# Reshaping a nanobody interface with a Magnetofaba australis protein

The target is a putative nitrogen fixation-like protein from Magnetofaba australis. Its site combines a helix bearing acidic and hydrophobic side chains with a neighbouring strand and loop.

Target: MIFLTESRYTPQERKSMKVAITSQNRKSVTQHAGKCRNYWLYTVEAGVVVNKELLELPMGQAFHDWPHGQPHPIDGVDLYITASVGQGLRNRLAQNGTHVVITEQTDLELALEEGLASLAAE

Starting nanobody: QVQLVESGGGLVQAGGSLKVSCAASGRTFSTYGLAWFRQAPGKEREFVSGISILGYTTYADSVKGRFTISRDNTKNTVSLQMDSLKPEDTAVYYCAAIRLLRRPEYEPSDMDYWGQGTQVTVSS

In silico complex, binder last:
């Protein structure tokens, strides 16, 4: 959830940003975001990566299986990075104001860099 | 591989202004944090200004209010506008790039790429 979504870039804002990258194998970016249960969560403050943590969800708690209308641990992220995502999950992320990046990068940090650069270009 | 080339250095009178620029070749700047450092004769290289991948700017206390960093990702450049120049600003100015900042300070040892430098001389 990004505070500023206007068309003009505002570089002086100091805002904590949450980034999720789908990573079922915990080592690289994976496909099928709605079926994925493991995410690398990054916290980025003023362009600095200040935290990285693994979120592991049990069987039956991927977005694909999640009850409609109930909060999901990933609902609050500002940037969501994955190799592929179905339309249902894409629509939910859009409703939350989450910026979605589809990447061909398998390396997590290259994907993060790409996602941040994409967001900065908006 | 990223190659950084600075330009715009020169001789300027105290109180004057100068703009230095840095162009990249190879890969684009858009995925990098960018910074200016400077080194005066007999002194260690010191941080001047930085601009993150998201556009957040920082300045050394000695240049705040006088220097302005900016980036143009479409032209693959980073620039430093230097106003109200003082003789103590005399130094070689270096452009540097870093993939991801892991701490708020721009440390020379953390930079991934360096330019060759451009001389700025401020006469009294």
């Amino acid at each position: 959830m990004i505070f500023l979504t206007e068309s003009r870039y505002t570089p002086q804002e100091r805002k904590s940003m949450k980034v999720a990258i789908t990573s079922q194998n915990r080592k690289s970016v994976t496909q099928h975001a709605g079926k994925c249960r493991n995410y690398w969560l990054y916290t980025v403050e003023a362009g600095v990566v200040v935290n990285k943590e693994l979120l592991e969800l049990p069987m039956g708690q991927a977005f694909h299986d999640w009850p409609h209308g109930q909060p999901h641990p990933i609902d609050g992220v500002d940037l969501y990075i994955t190799a592929s995502v179905g339309q249902g999950l894409r629509n939910r992320l859009a409703q939350n104001g989450t910026h979605v990046v589809i990447t061909e990068q398998t390396d997590l940090e290259l994907a993060l860099e790409e996602g941040l650069a994409s967001l900065a270009a908006e | 591989q990223v190659q950084l080339v600075e330009s715009g250095g020169g001789l300027v009178q105290a109180g004057g202004s100068l703009k230095v620029s840095c162009a990249a070749s190879g890969r684009t700047f858009s995925t990098y944090g960018l910074a200016w450092f400077r080194q005066a004769p007999g002194k260690e290289r010191e941080f001047v200004s930085g601009i993150s991948i998201l556009g957040y700017t920082t300045y050394a206390d000695s240049v705040k209010g006088r220097f302005t960093i900016s980036r143009d990702n479409t032209k693959n450049t980073v620039s430093l506008q230097m106003d109200s120049l003082k003789p103590e600003d005399t130094a070689v100015y270096y452009c540097a790039a870093i993939r991801l900042l892991r701490r708020p300070e721009y440390e020379p040892s953390d930079m991934d790429y360096w330019g060759q430098g451009t001389q700025v001389t401020v006469s009294s």

Numbering runs sequentially along each chain, with no antibody scheme. All structures and binding outcomes here are computational estimates, and none has been measured.

Initially, the binder's CDR1 meets target E113 on the helix. CDR2 reaches from target L116 and A117 to the loop at A46 and G47, while CDR3 spans the helix and the target strand at V48 and V49.

## CDR2 and CDR3 against helix and strand

Provided G55M and L100F are present, the starting binder's hold is predicted to loosen greatly. G55 in CDR2 has no steady partner, but L100 in CDR3 nestles among target V49, E109, L112 and E113. The variant cannot be placed reliably. A rigid ring may fit that space poorly, though either substitution could be responsible.

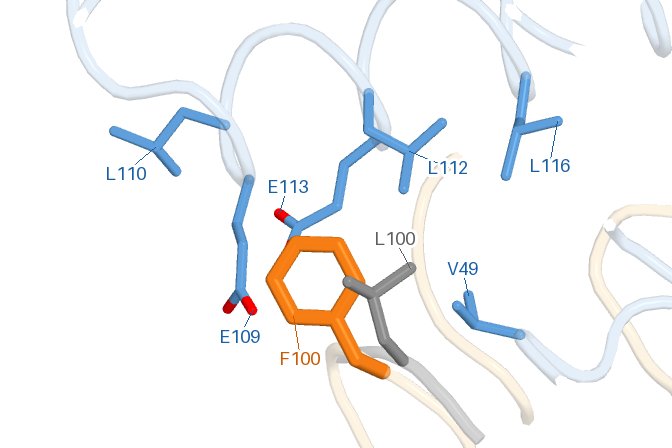
L100F overlaid on the earlier pose near target V49, E109, L112 and E113, with the old side chain gray, the new orange and the target blue. Here and below, any dashes link polar atoms that lie close in one sampled model; the description keeps to bonds found in a majority of the models.

With G55R and L101M, the binder is predicted to bind more tightly. R55 brushes target Q12 and A120. In CDR3, M101 keeps leucine's contact with target V48 and its backbone hydrogen bond to target V49. These small differences do not clearly explain the gain. Both substitutions enter the running best.

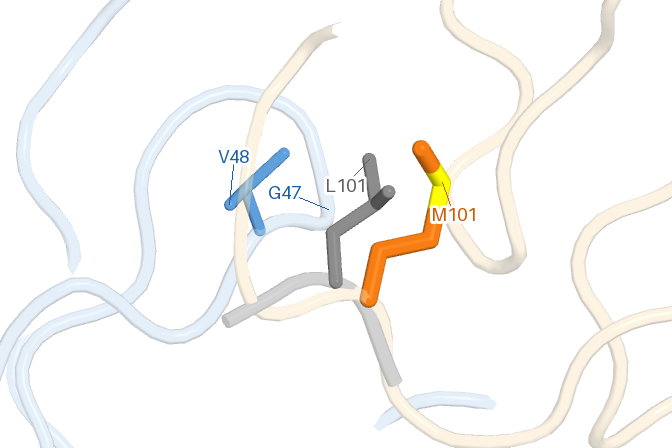
L101M beside target G47 and V48.

## The CDR1 and CDR2 margins

For S30F with Y59E, the computed verdict is strongly destabilizing for binding. S30 in CDR1 only grazes target A117, as Y59 in CDR2 does target E6. No dependable binding geometry emerges, and such light contacts leave the loss unexplained.

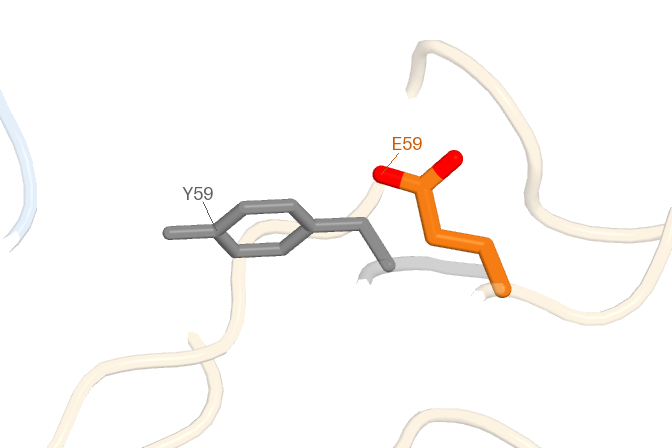
Y59E, with no target residue close enough to draw.

When introduced together, S52G and T57V severely impair predicted binding. Glycine gives up serine's light contact with target A46 and G47. T57 hydrogen-bonds to target Q12 through both backbone and side chain, and valine, which lacks the hydroxyl, keeps neither bond. Binder Y56 gains target P11, but binder L54 and R102 lose target G47 and V49, respectively, suggesting a wider shift.

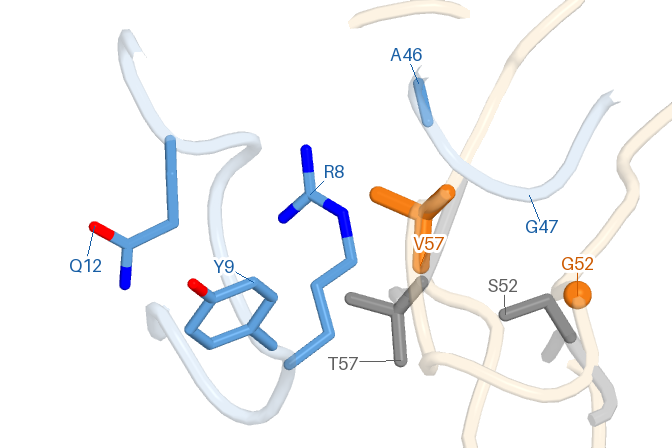
T57V and S52G near target Q12, A46 and G47.

## Hydrophobic contacts and salt bridges

Consider L54I with R99Y. Relative to the running best, predicted affinity is sharply lowered. L54 lies against target M17, G47 and L116, and R99 in CDR3 forms a salt bridge with target E113. Branching nearer the backbone at 54, or losing the charge at 99, could explain why the variant finds no convincing fit.

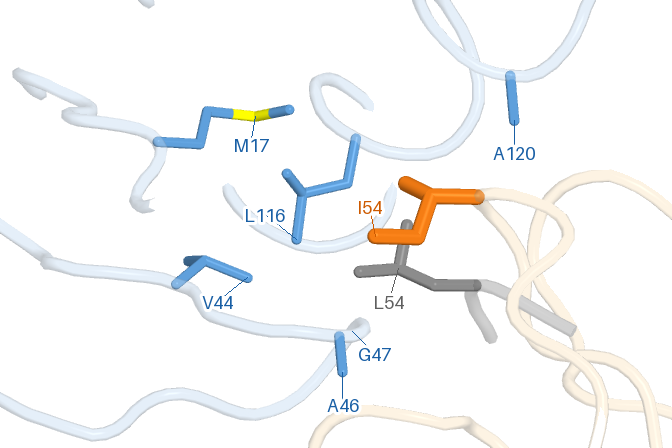
L54I among target M17, G47 and L116.

Provided S52G and R102Y are present, the modelled hold loosens greatly. The pair removes the serine beside target A46 and G47, along with a CDR3 arginine that touches target V49 and pairs with the charge of target E109. The resulting complex is too uncertain to show what replaces them.

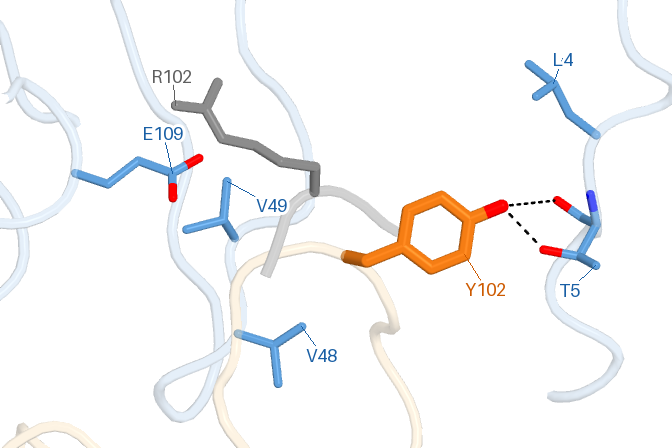
R102Y near target V48, V49 and E109.

With T31S and L54G, the binder is expected to bind far less tightly. Serine drops a methyl group from T31, which leans on target E113, and glycine removes the whole side chain facing target M17, G47 and L116. Lost nonpolar surface is a plausible cause, although the new arrangement is unresolved.

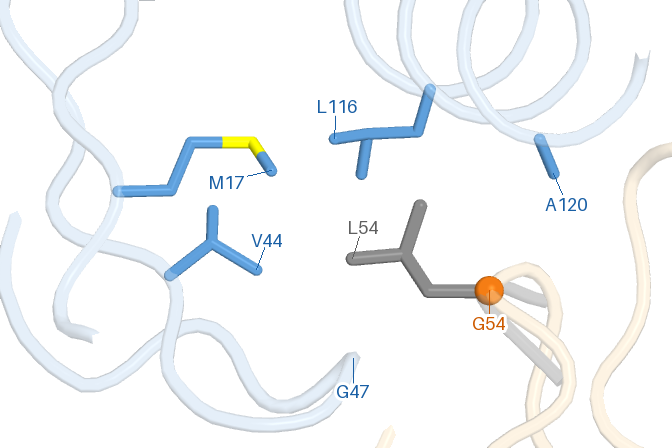
L54G overlaid on the earlier pose near target M17, G47 and L116.

The predicted verdict on I53V with R103Y is a large loss of binding. I53 rests on target E113, L116 and A117, whereas R103 in CDR3 merely skims target V48. Valine may be too short to cover that helical patch, but there is no trustworthy structure to confirm it.

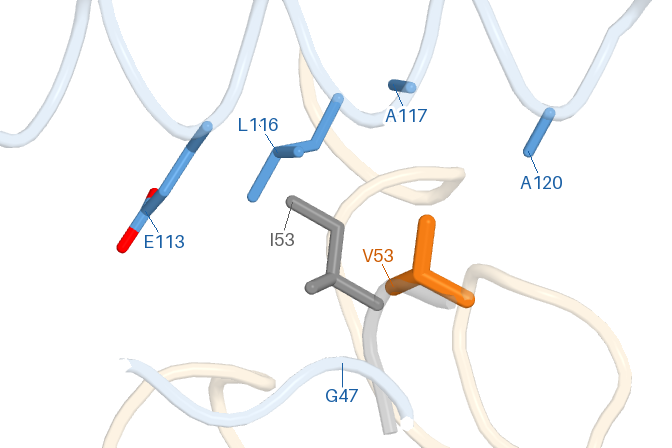
I53V beside target E113, L116 and A117.

When introduced into the running best, R99Y and M101W greatly impair modelled binding. Tyrosine cannot preserve the salt bridge to target E113. Tryptophan adds bulk beside target V48, which might disturb the backbone bond to target V49. The binder's placement becomes uncertain.

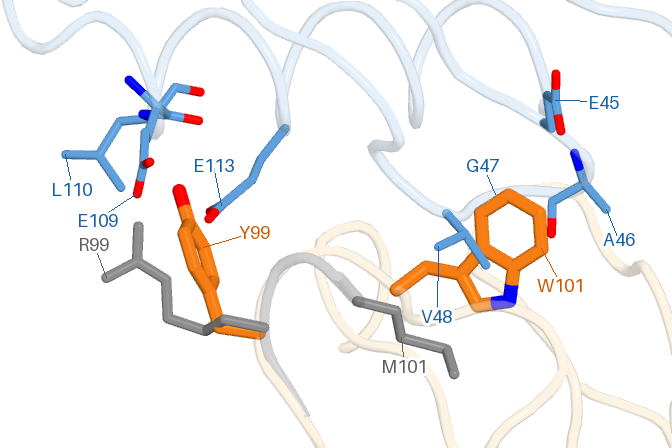
M101W and R99Y overlaid on the earlier pose near target V48 and E113.

## Along the helix and around the rim

Consider S30F with I53M: computed affinity falls steeply. A large ring replaces the serine near target A117, and a flexible chain replaces the branched isoleucine on target E113, L116 and A117. Either could spoil the fit to the helix, and no clear binding mode remains.

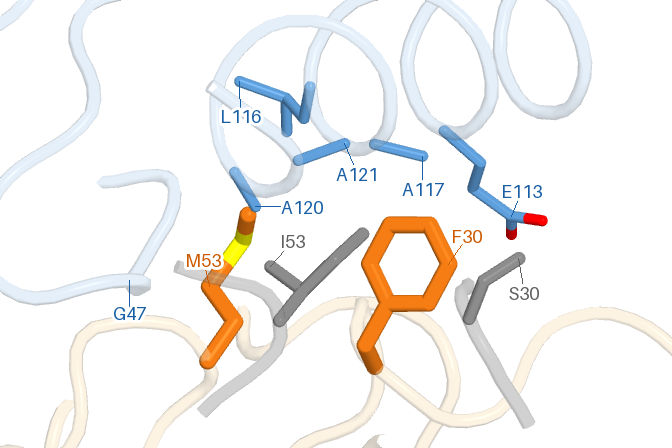
I53M and S30F near target E113, L116, A117 and A120.

With S30P and P104L in place, the predicted hold is much looser. S30 and P104 make only glancing contact with target A117 and V48, respectively, and the variant has no settled position. Because proline restricts the backbone, adding one to CDR1 and removing one from CDR3 may alter loop shape.

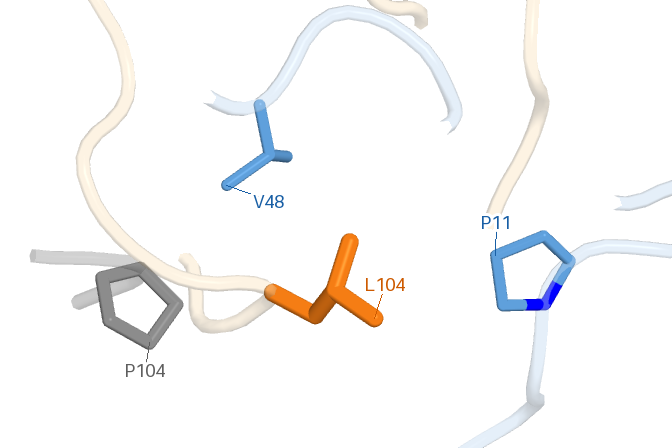
P104L near target P11 and V48.

With T31N and R103V, the modelled binder binds far less tightly. Asparagine puts a polar amide where threonine meets target E113, and valine removes a long, charged side chain from beside target V48. The new contacts cannot be read with confidence, so the cause stays open.

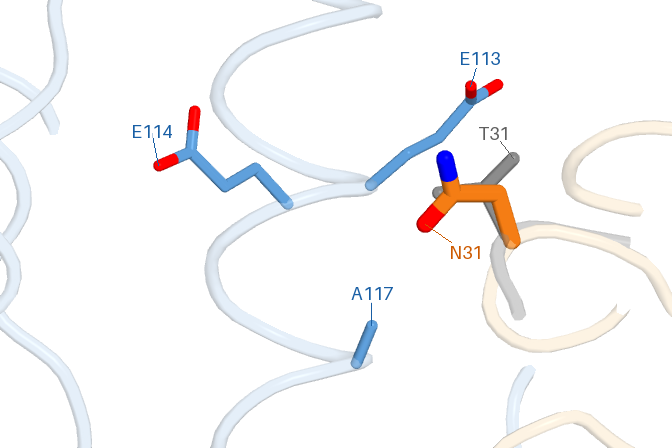
T31N beside target E113, E114 and A117.

## The target loop and the acidic face

For L54Y with Y56R, the computed effect on binding is heavily destabilizing. Tyrosine enlarges the side chain facing target M17, G47 and L116. Arginine replaces a ring that lies against target Q12, R14 and A46 and hydrogen-bonds to the backbone of target E13. Crowding or lost ring contacts may explain the lack of a credible complex.

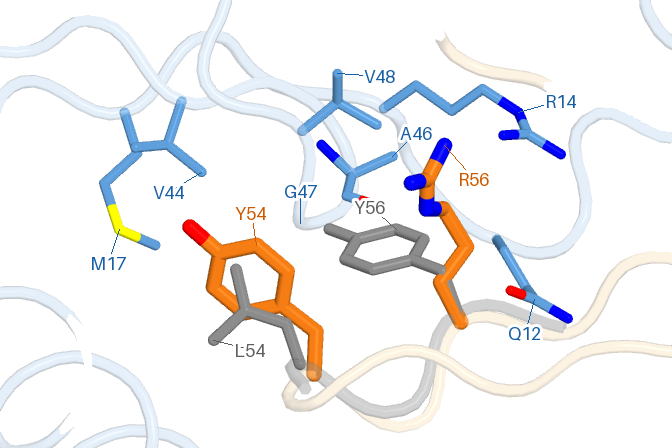
L54Y and Y56R overlaid on the earlier pose near target Q12, R14, M17 and A46.

When introduced together, S52N and R102Y improve predicted binding. N52 turns serine's faint contact into a hydrogen bond to the backbone of target A46. Y102 stays against target V49 and trades the salt bridge with target E109 for a hydrogen bond. Binder L54 loses target M17, and binder M101 loses target V48, yet the pair joins the running best.

This variant differs from the S52G and R102Y variant only at 52, so alongside Y102, asparagine is clearly favored over glycine, perhaps because its amide reaches the target loop. How much each substitution adds over S52 and R102 remains unknown.

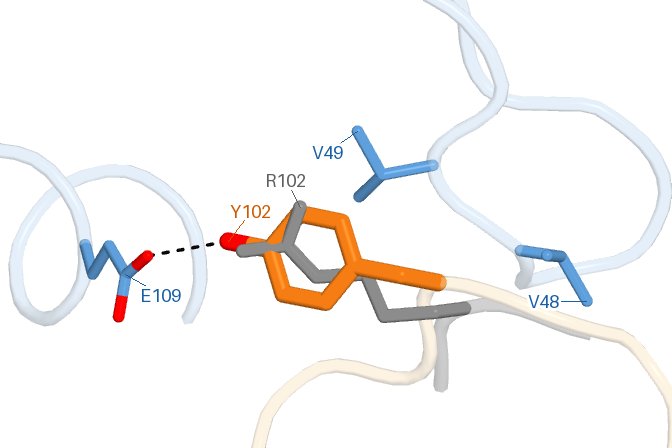
R102Y beside target V48, V49 and E109.

Consider R99D with R103V. Against the new running best, predicted affinity is greatly lowered. R99 now lies along target L110 and E113 while keeping its salt bridge, and R103 still grazes target V48. No reliable placement results, but aspartate would plausibly be repelled by this acidic face.

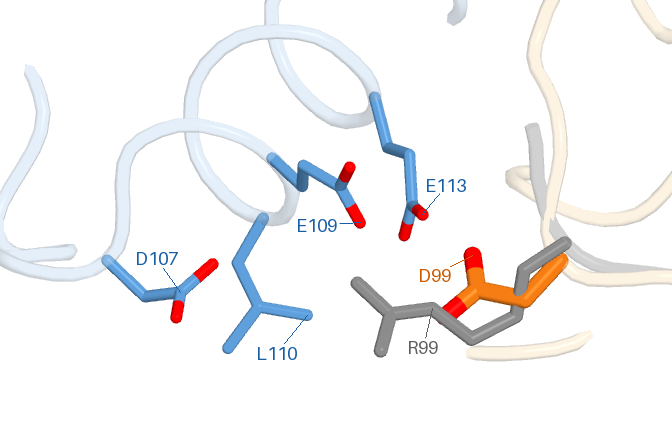
R99D overlaid on the earlier pose near target D107, E109, L110 and E113.

Provided S30A and R99L are present, the computed hold loosens greatly. A30 keeps the light touch on target A117. L99 still contacts target L110 and E113 but forms no salt bridge, and binder I53 loses target A117. This suggests that nonpolar contact at 99 cannot replace charge, though S30A may contribute.

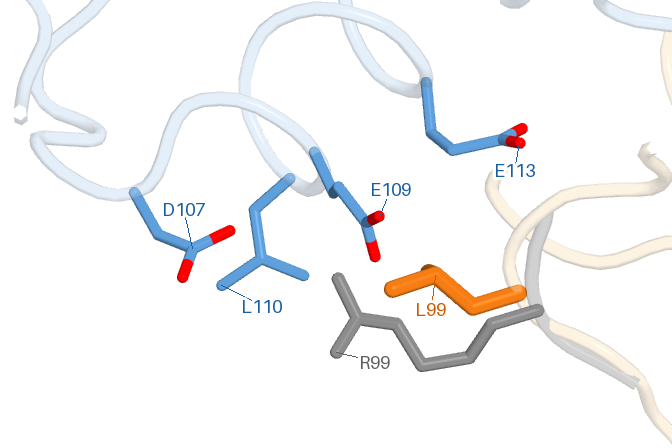
R99L near target D107, E109, L110 and E113.

With N52H and R99L, the binder is predicted to bind much more weakly. Histidine replaces the amide bonded to the backbone of target A46, and leucine again removes the charge facing target E113. The geometry is too doubtful to separate these effects.

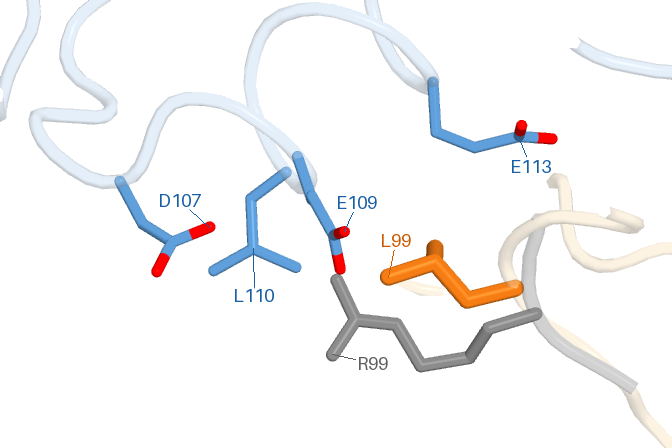
R99L with target D107, E109, L110 and E113.

For R55S with Y56F, the predicted verdict is roughly neutral for binding. Serine gives up arginine's fleeting contacts with target A120, A121 and E122. Phenylalanine stays against target A46 but loses target E13. Those lost contacts seem dispensable in this combination, and the running best is unchanged.

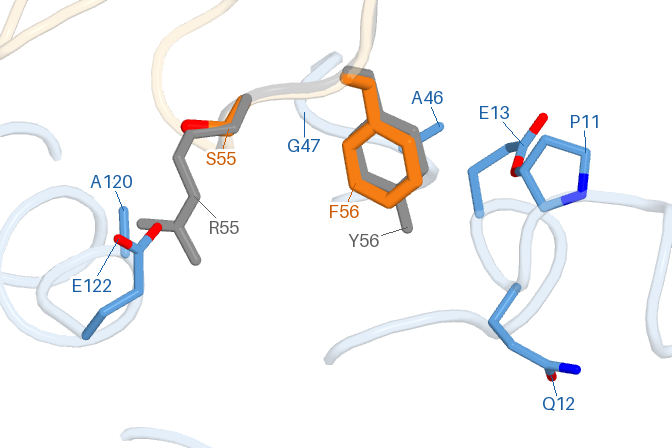
Y56F and R55S near target E13, A46, A120 and E122.

## The whole interface

The best design carries S52N, G55R, L101M and R102Y. Its predicted binding is far better than the starting nanobody's, and its interface is modelled with moderate confidence.

Final nanobody: QVQLVESGGGLVQAGGSLKVSCAASGRTFSTYGLAWFRQAPGKEREFVSGINILRYTTYADSVKGRFTISRDNTKNTVSLQMDSLKPEDTAVYYCAAIRLMYRPEYEPSDMDYWGQGTQVTVSS

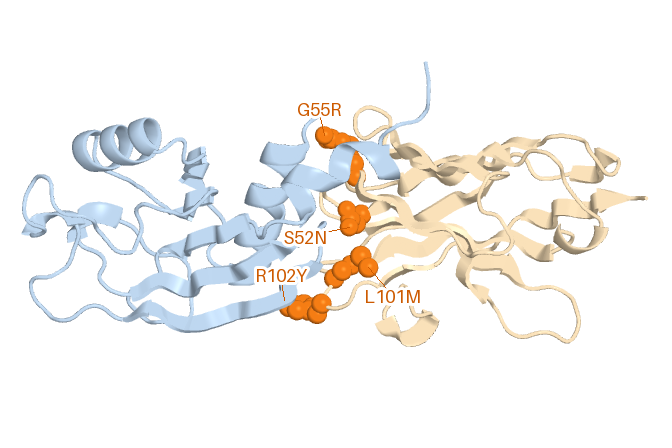
The final complex, with the target pale blue, the binder pale orange and side chains that differ from the start as orange spheres.

Because substitutions come in pairs, preferences at single positions are mostly inferences. Against the target helix, the predictions favor keeping binder T31, the aliphatic I53, L54 and L100, and a positive R99 facing target E113. Along the target loop and strand, they favor an amide at binder 52, an aromatic ring at 56, and methionine at 101 with its backbone bonded to target V49. Alongside N52, binder Y102 offers target E109 an uncharged hydrogen-bond partner, while binder 55 tolerates serine when paired with F56.

The predictions disfavor combinations that remove the binder's positive charge at 99, put glycine at 52, or change the size or branching of its side chains at 53, 54 and 100.